Researcher: The target is the putative pterin-4-alpha-carbinolamine dehydratase from Saccharomyces cerevisiae.

Target sequence: MHNKIVRIASSALTGGKLLEKLKPLTRWEVQWDPNKTKCLGITREVTFKDYETTWAFLTRVSMRSHLWGHHPLIHTSYTWVKLELHTHDIDPKDGAHSQLSDIDVRMAKRIDSYIDEMTT

Starting minibinder sequence: SPAERSDRQLFDVFRRKLRQAYEKAREAGDEEKLIAAYRWFVDTARENGMLPPRLERRIRRLFERYLRRYRQ

Computed backbone of the complex, before any changes:
């Protein structure tokens, strides 16, 4: 079954682990919690050459997201795309709280490779 | 070299964090938000062996520039 969901374990990134994982993500904006020194998530914005390329990219992201059971928040208008990666429910005491996790970083690296392939 | 690339990458992480901390400090009228971001980053990086002296000096100099800008 080629559409099978493979659940990938995730854990919150804090401290030195967080810093190490953020180093290669130079094209992503980092959303910091200024009061608690947590990384809430990361975002990347890109504009593609045309509508076909935009939706080819979104299709690739969507299929990988489904396979990994982890979905970015996608904003799009015509050829513009903004992606937000974060993980909810890591801290049960703050129910609406989001935080960056390992799966977010893995997804970000995959998305970077897609963008690189589709904008050169 | 790999060490130089790693230092540049980590400095970029700091730069982005400090910029956000500066904006939050100005919005709140609270200089401590800027100082706390610097302190947290340095402590975290040092505790994990990620803060060689040259990188520490670069980080401190950037923080001092933002602190001066805040206080003007």
């Amino acid at each position: 079954m080629h559409n099978k969901i493979v659940r990938i374990a995730s854990s919150a990134l804090t401290g030195g682990k967080l810093l190490e994982k953020l180093k290669p993500l130079t094209r992503w904006e980092v959303q910091w919690d200024p009061n608690k020194t947590k990384c809430l998530g990361i975002t990347r914005e890109v504009t593609f050459k045309d509508y076909e390329t935009t939706w080819a990219f979104l299709t690739r992201v969507s299929m990988r997201s489904h396979l990994w059971g982890h979905h970015p928040l996608i904003h799009t208008s015509y050829t513009w795309v903004k992606l937000e990666l974060h993980t909810h429910d890591i801290d049960p005491k703050d129910g609406a709280h989001s935080q960056l996790s390992d799966i977010d970083v893995r997804m970000a690296k995959r998305i970077d490779s897609y963008i690189d392939e589709m904008t050169t | 070299s790999p060490a130089e690339r790693s230092d540049r990458q980590l400095f970029d992480v700091f730069r982005r964090k400090l910029r956000q901390a500066y904006e939050k400090a100005r919005e709140a009228g609270d200089e401590e938000k800027l100082i706390a971001a610097y302190r947290w980053f340095v402590d975290t990086a040092r505790e994990n062996g990620m803060l060689p002296p040259r990188l520490e000096r670069r980080i401190r100099r950037l923080f001092e520039r933002y602190l001066r800008r805040y206080r003007q």

All structures and outcomes here are computed predictions rather than measurements, and real binding may differ.

The first candidate changes binder Arg16 to Tyr. In helix 1, the arginine hydrogen bonds to the backbone of target Leu25 and Trp28. What happens?

Modeller: The candidate is predicted to bind far more weakly than the start, which stays the current lead. No reliable bound arrangement emerges. A rigid tyrosine probably cannot reproduce the backbone bonds made by arginine's long, flexible side chain.

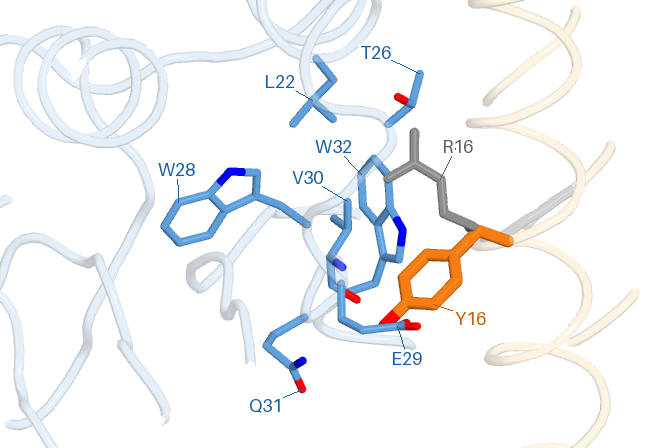
Binder Arg16 to Tyr, overlaid on the earlier pose near target Trp28, with the old side chain gray, the new one orange and target residues blue. Throughout, dashed lines are the polar contacts of just the one model drawn; the discussion ignores those that don't recur across predictions.

Researcher: What about Gln20 to Leu, a turn along the binder helix? The glutamine lies against target Trp32 and hydrogen bonds to its backbone.

Modeller: It ranks far lower, and the binder cannot be placed with confidence. Leucine's side chain cannot hydrogen bond, which may be the problem beside exposed target backbone.

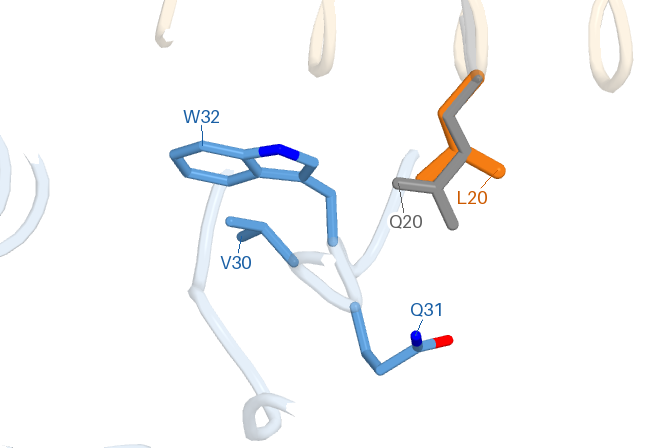
Binder Gln20 to Leu, overlaid on the earlier pose near target Val30, Gln31 and Trp32.

Researcher: Next come binder Leu10 to Lys and Arg16 to Glu together. The leucine, in helix 1, touches target Leu19 and Lys23, while the arginine holds the target backbone.

Modeller: The pair comes out far behind in the prediction, with no dependable placement. Lysine brings charge into a nonpolar contact, and glutamate cannot donate hydrogen bonds to backbone carbonyls. Either could be responsible.

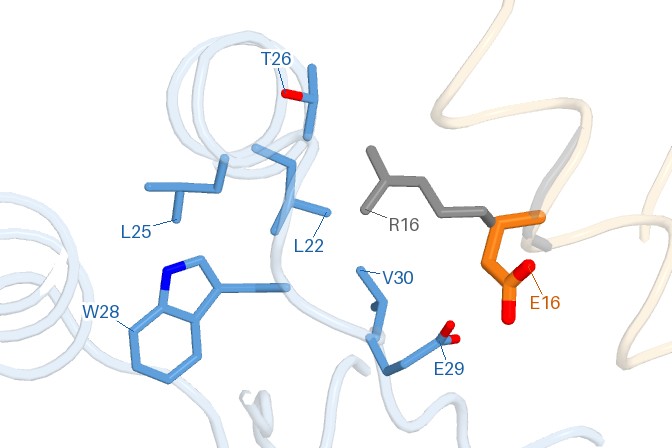
Binder Arg16 to Glu, overlaid on the earlier pose near target Leu25 and Trp28.

Researcher: In binder helix 2, Thr44 rests against target Gly15 and Leu19. How does Thr44 to His fare?

Modeller: It is predicted to bind much worse, and its position on the target becomes uncertain. The helix probably passes too close to the target here to accommodate a ring.

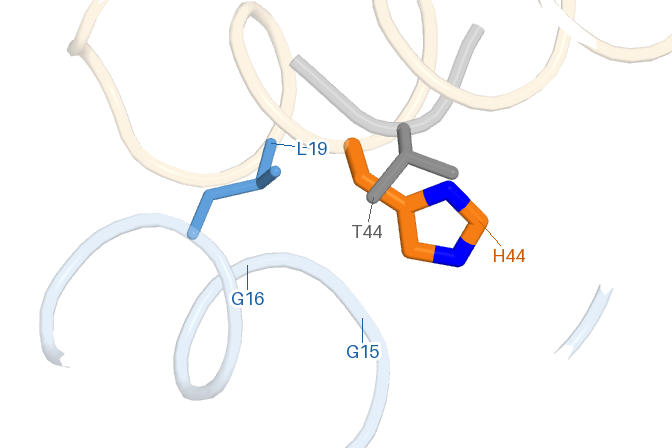
Binder Thr44 to His beside target Gly15, Gly16 and Leu19.

Researcher: And Lys17 to His in binder helix 1, where the lysine leans on target Trp32?

Modeller: That ranks higher and becomes the current lead. Histidine keeps the tryptophan contact, and its flat ring may suit that aromatic surface better than a flexible, charged chain.

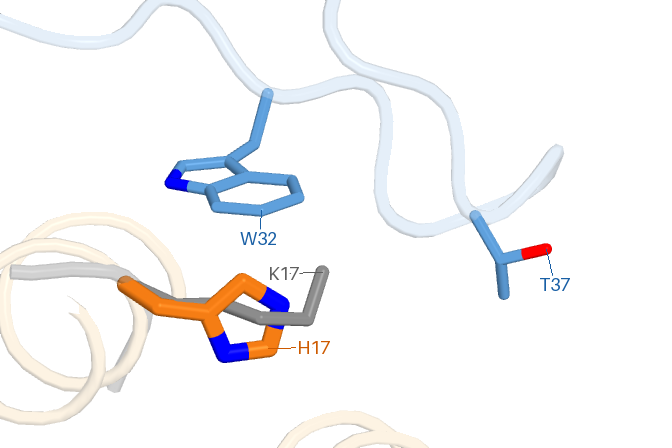
Binder Lys17 to His beside target Trp32 and Thr37.

Researcher: With His17 carried forward, what does binder Gln9 to Arg do? This helix 1 glutamine contacts target Lys23.

Modeller: Predicted binding is much weaker. Arginine still touches that lysine, and binder His17 even gains a hydrogen bond to target Trp32. The contacts don't explain the drop, though repulsion between the positive side chains might contribute.

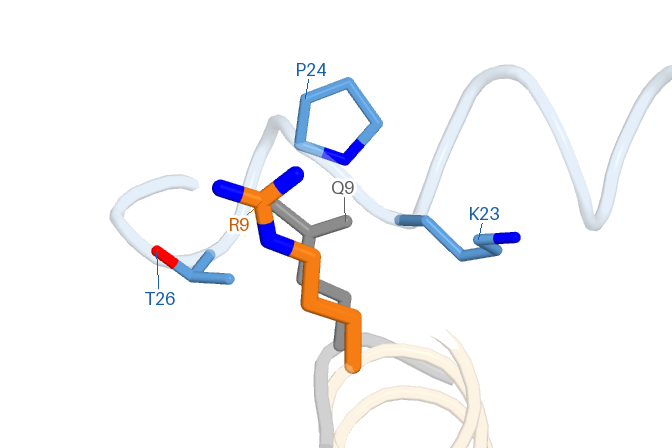
Binder Gln9 to Arg beside target Lys23, Pro24 and Thr26.

Researcher: Binder Asp12, in helix 1, only grazes target Thr26. What comes of Asp12 to His?

Modeller: The ranking is essentially unchanged, so the current lead keeps aspartate. Histidine finds no consistent target contact, suggesting that this position contributes little.

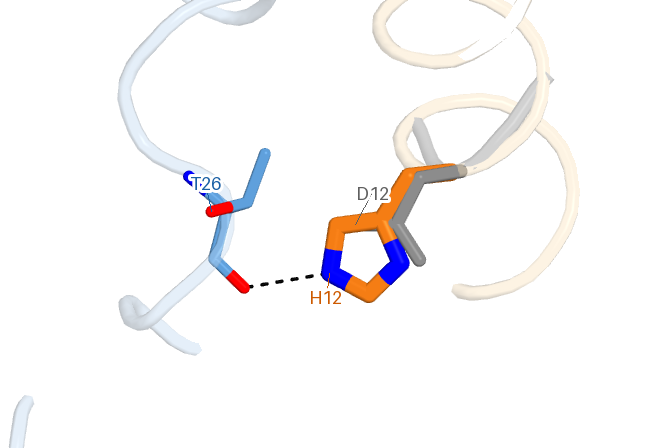
Binder Asp12 to His beside target Thr26.

Researcher: How about Phe41 to Leu in binder helix 2? The ring sits against target Leu19.

Modeller: This candidate comes out behind in the prediction. The new leucine hardly reaches target Leu19, although binder Phe14 now contacts that residue. The smaller side chain probably fills the space less well.

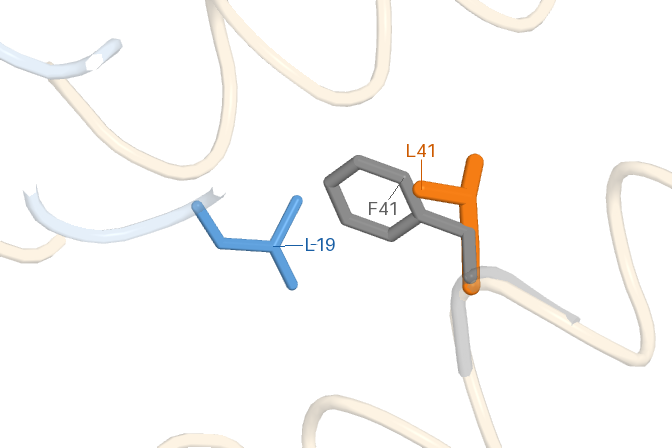
Binder Phe41 to Leu beside target Leu19.

Researcher: In the current lead, binder Arg16 bonds to the backbone of target Trp28. What about Arg16 to Phe?

Modeller: It ranks far lower, without a trustworthy model of the complex. Phenylalanine's ring has no hydrogen bond donor, so losing the backbone bond is a likely cause.

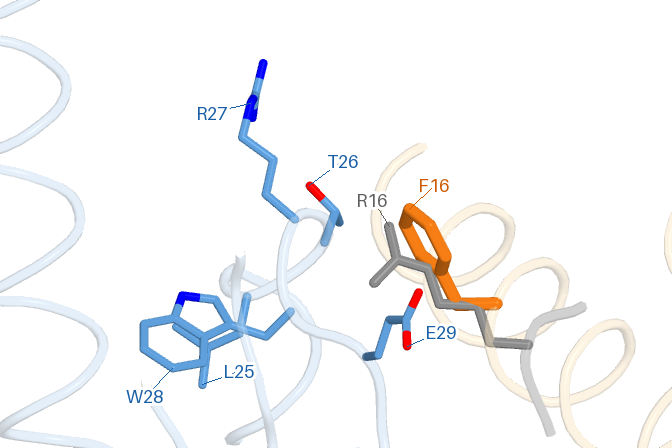
Binder Arg16 to Phe beside target Leu25, Thr26 and Trp28.

Researcher: Another candidate combines Val13 to Leu and His17 to Phe in binder helix 1. The valine touches target Leu22, and the histidine target Trp32.

Modeller: It is predicted to bind more tightly, and both replacements enter the current lead. Binder Leu13 reaches target Leu19, Leu22 and Lys23, binder Phe17 stays against the tryptophan, and binder Gln9 picks up target Pro24. Fuller nonpolar packing may explain the gain, but this comparison cannot separate the replacements.

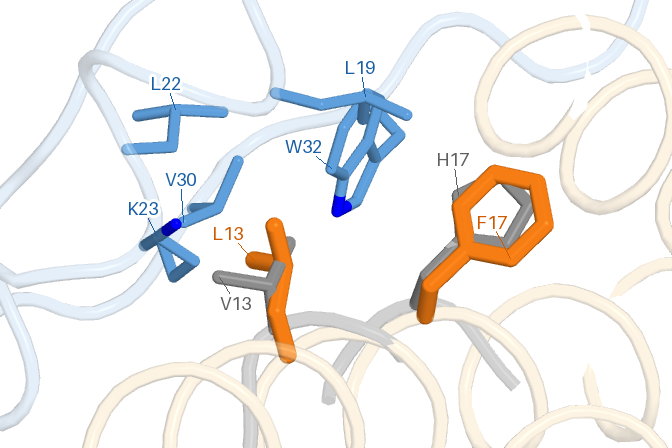
Binder Val13 to Leu and His17 to Phe beside target Leu19, Leu22, Lys23 and Trp32.

Researcher: Farther along helix 1, binder Lys24 just brushes target Pro34. What does Lys24 to Asp give?

Modeller: It comes out ahead in the prediction and is carried forward. Aspartate forms a salt bridge with target Lys36, so reversing the charge probably turns an unfavorable pairing into an attraction.

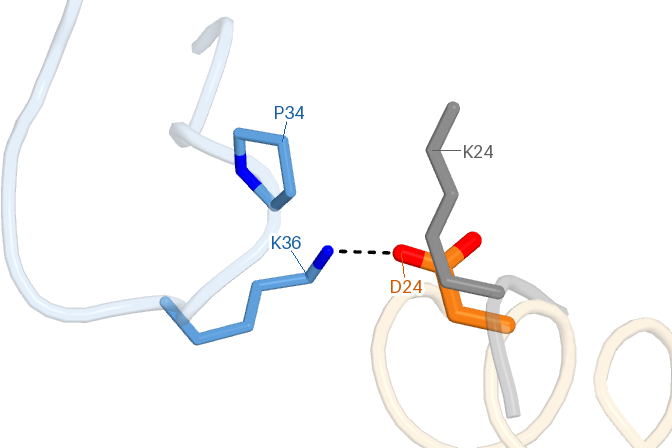
Binder Lys24 to Asp beside target Pro34 and Lys36.

Researcher: Target Lys36 also touches Ala37 in binder helix 2. How does Ala37 to Trp compare?

Modeller: It is predicted to bind far worse. Tryptophan still contacts the lysine, but binder Phe17 no longer does, and binder Asn48 loses its hydrogen bond to the backbone of target Gly16. The bulky ring may shift the binder enough to disturb distant contacts.

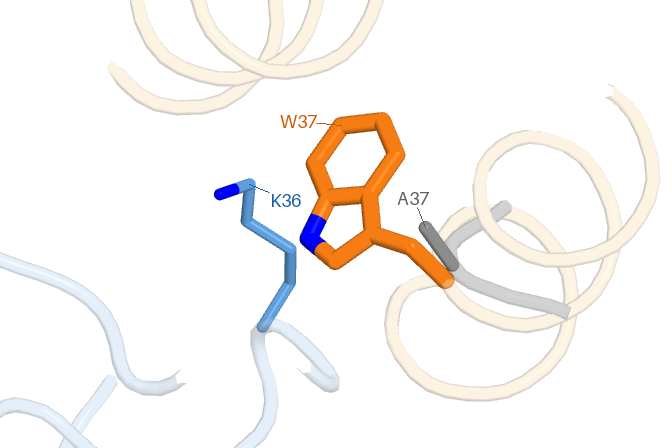
Binder Ala37 to Trp beside target Lys36.

Researcher: Binder Phe17 lies against target Trp32 and Lys36 in the current lead. What about Phe17 to Tyr?

Modeller: The two rank about level, and phenylalanine stays. Tyrosine keeps those contacts and adds a hydrogen bond to the backbone of target Lys36, while binder Ala37 loses touch with that residue. The gain and loss may cancel.

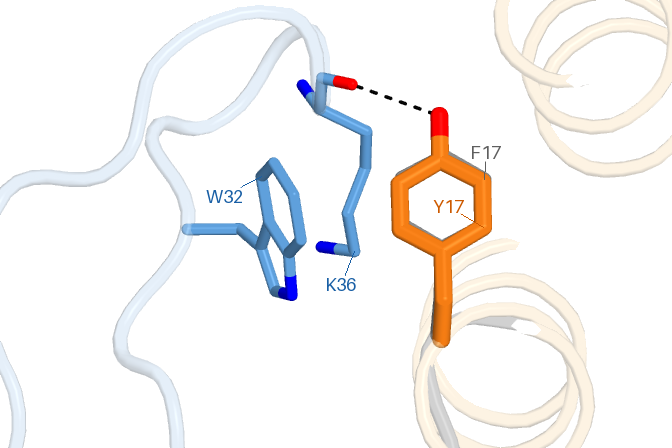
Binder Phe17 to Tyr beside target Trp32 and Lys36.

Researcher: What if binder Phe17 to Trp comes with Phe41 to Glu? The first ring contacts target Trp32 and Lys36, the second target Leu19.

Modeller: The candidate falls far behind in the prediction and has no reliable docked position. A charge beside the target leucine is plausibly costly, and tryptophan may crowd its neighbors, but neither effect is isolated.

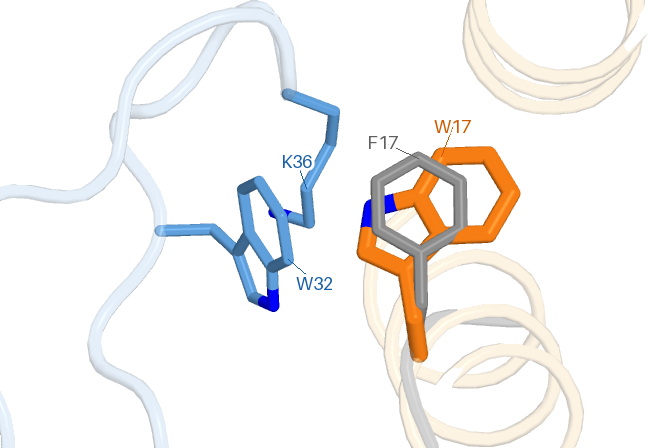
Binder Phe17 to Trp, overlaid on the earlier pose near target Trp32 and Lys36.

Researcher: How does binder Phe41 to Leu fare in the current lead, where the ring still meets target Leu19?

Modeller: Here it ranks much lower. Both the new leucine and binder Phe14 touch target Leu19, yet binder Gln9 loses target Pro24, and binder Asn48 loses its backbone bond to target Gly16. The phenylalanine may help seat the whole binder.

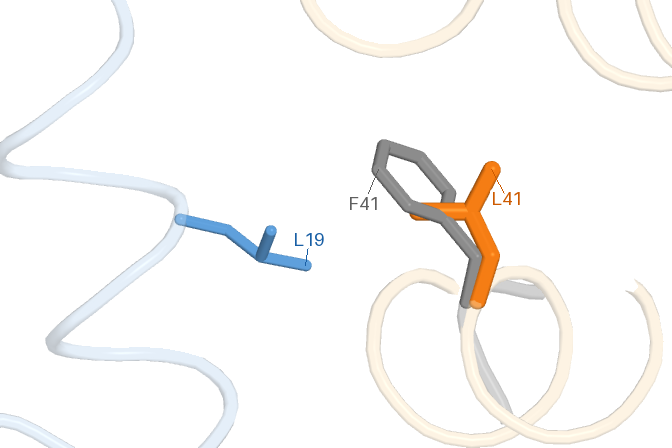
Binder Phe41 to Leu beside target Leu19.

Researcher: Consider binder Gln9 to Arg with Trp40 to Phe. The glutamine touches target Lys23 and Pro24, and the helix 2 tryptophan spans target Leu19, Trp32 and Thr37.

Modeller: Binding is predicted to be far weaker, and the binder's placement is uncertain. Phenylalanine may be too small to span that surface, but Gln9 to Arg already did badly alone, so the smaller ring's share is unknown.

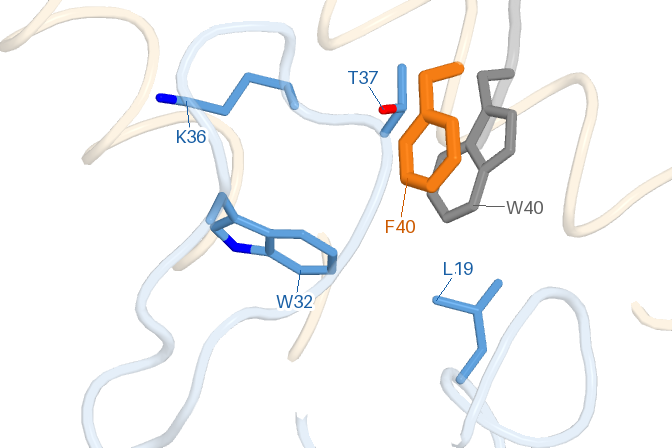
Binder Trp40 to Phe beside target Leu19, Trp32, Lys36 and Thr37.

Researcher: And binder Gln9 to Arg with Asp24 to Ala? The glutamine has those same contacts, and the aspartate pairs with target Lys36.

Modeller: That ranks lower than the current lead. Arginine touches target Lys23, Pro24 and Thr26, while alanine scarcely reaches target Lys36. Binder Trp40 also loses target Leu19, and binder Asn48 its bond to target Gly16. The missing salt bridge and the added positive charge could both contribute.

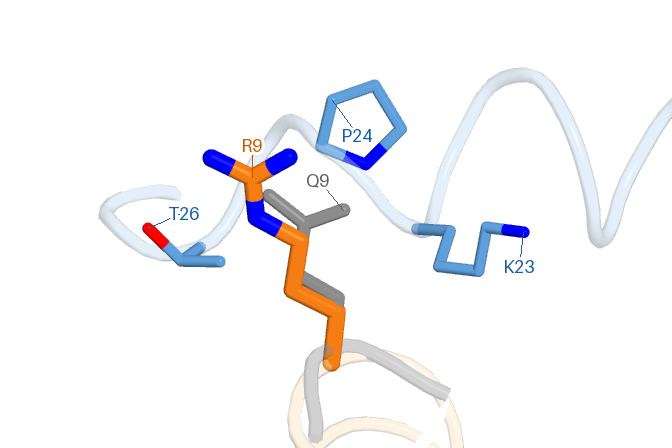
Binder Gln9 to Arg beside target Lys23, Pro24 and Thr26.

Researcher: What happens with binder Arg16 to Val, given the arginine's bond to the backbone of target Trp28?

Modeller: It is predicted to bind much more weakly, and no convincing complex forms. Valine is short and nonpolar, so it presumably leaves that backbone without a partner.

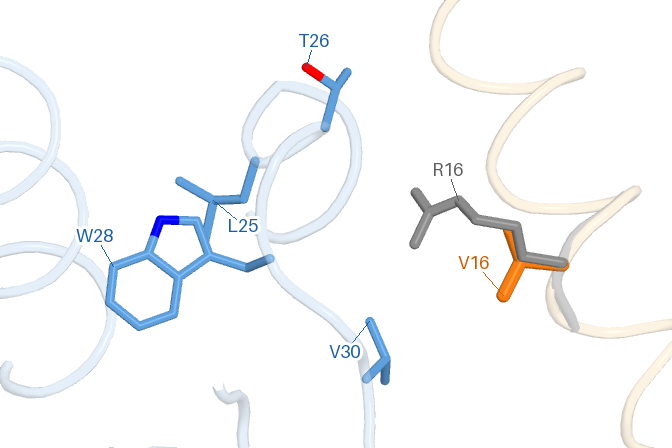
Binder Arg16 to Val, overlaid on the earlier pose near target Leu25 and Trp28.

Researcher: And binder Phe17 to His, at the contact with target Trp32 and Lys36?

Modeller: The prediction is about even, so the current lead stands. Histidine keeps both contacts and hydrogen bonds to the backbone of target Lys36. Since these rings seem interchangeable, Val13 to Leu probably supplied the earlier paired gain, although that comparison came before binder Asp24 was present.

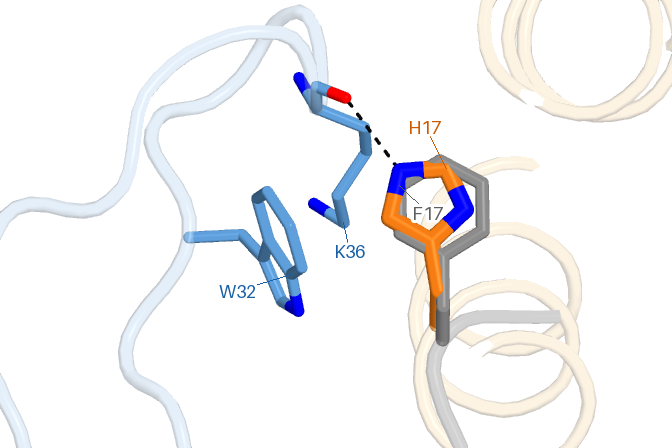
Binder Phe17 to His beside target Trp32 and Lys36.

Researcher: Which design ranks highest overall?

Modeller: The one carrying Val13 to Leu, Lys17 to Phe and Lys24 to Asp. It is predicted to bind far more tightly than the start, with a confidently modelled interface.

Its sequence is: SPAERSDRQLFDLFRRFLRQAYEDAREAGDEEKLIAAYRWFVDTARENGMLPPRLERRIRRLFERYLRRYRQ

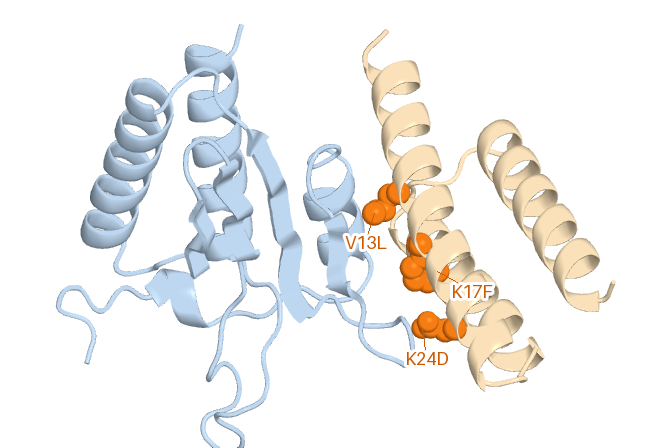
The whole final complex, with the target pale blue, the binder pale orange and the side chains that differ from the start as orange spheres.

Researcher: What does this target want from a binder?

Modeller: The predictions favor nonpolar cover over target Leu19, Leu22 and Trp32. On the binder, that means leucine at 13, phenylalanine rather than leucine at 41, and a ring at 17, where Phe, Tyr and His rank alike. Binder Leu10, Trp40 and Met50 also pack against the target, though no candidate isolates their contributions.

Around that patch, they favor specific polar partners: binder Arg16 bonding to the backbone of target Trp28, binder Gln20 bonding to the target strand, at Val30 in the final design, and binder Asp24 pairing with target Lys36.

They disfavor aromatic or small nonpolar replacements for binder Arg16, leucine at binder position 20, and arginine at binder position 9 beside target Lys23. Where binder helix 2 lies close to the target, they favor keeping Ala37 and Thr44 small and avoiding bulky rings.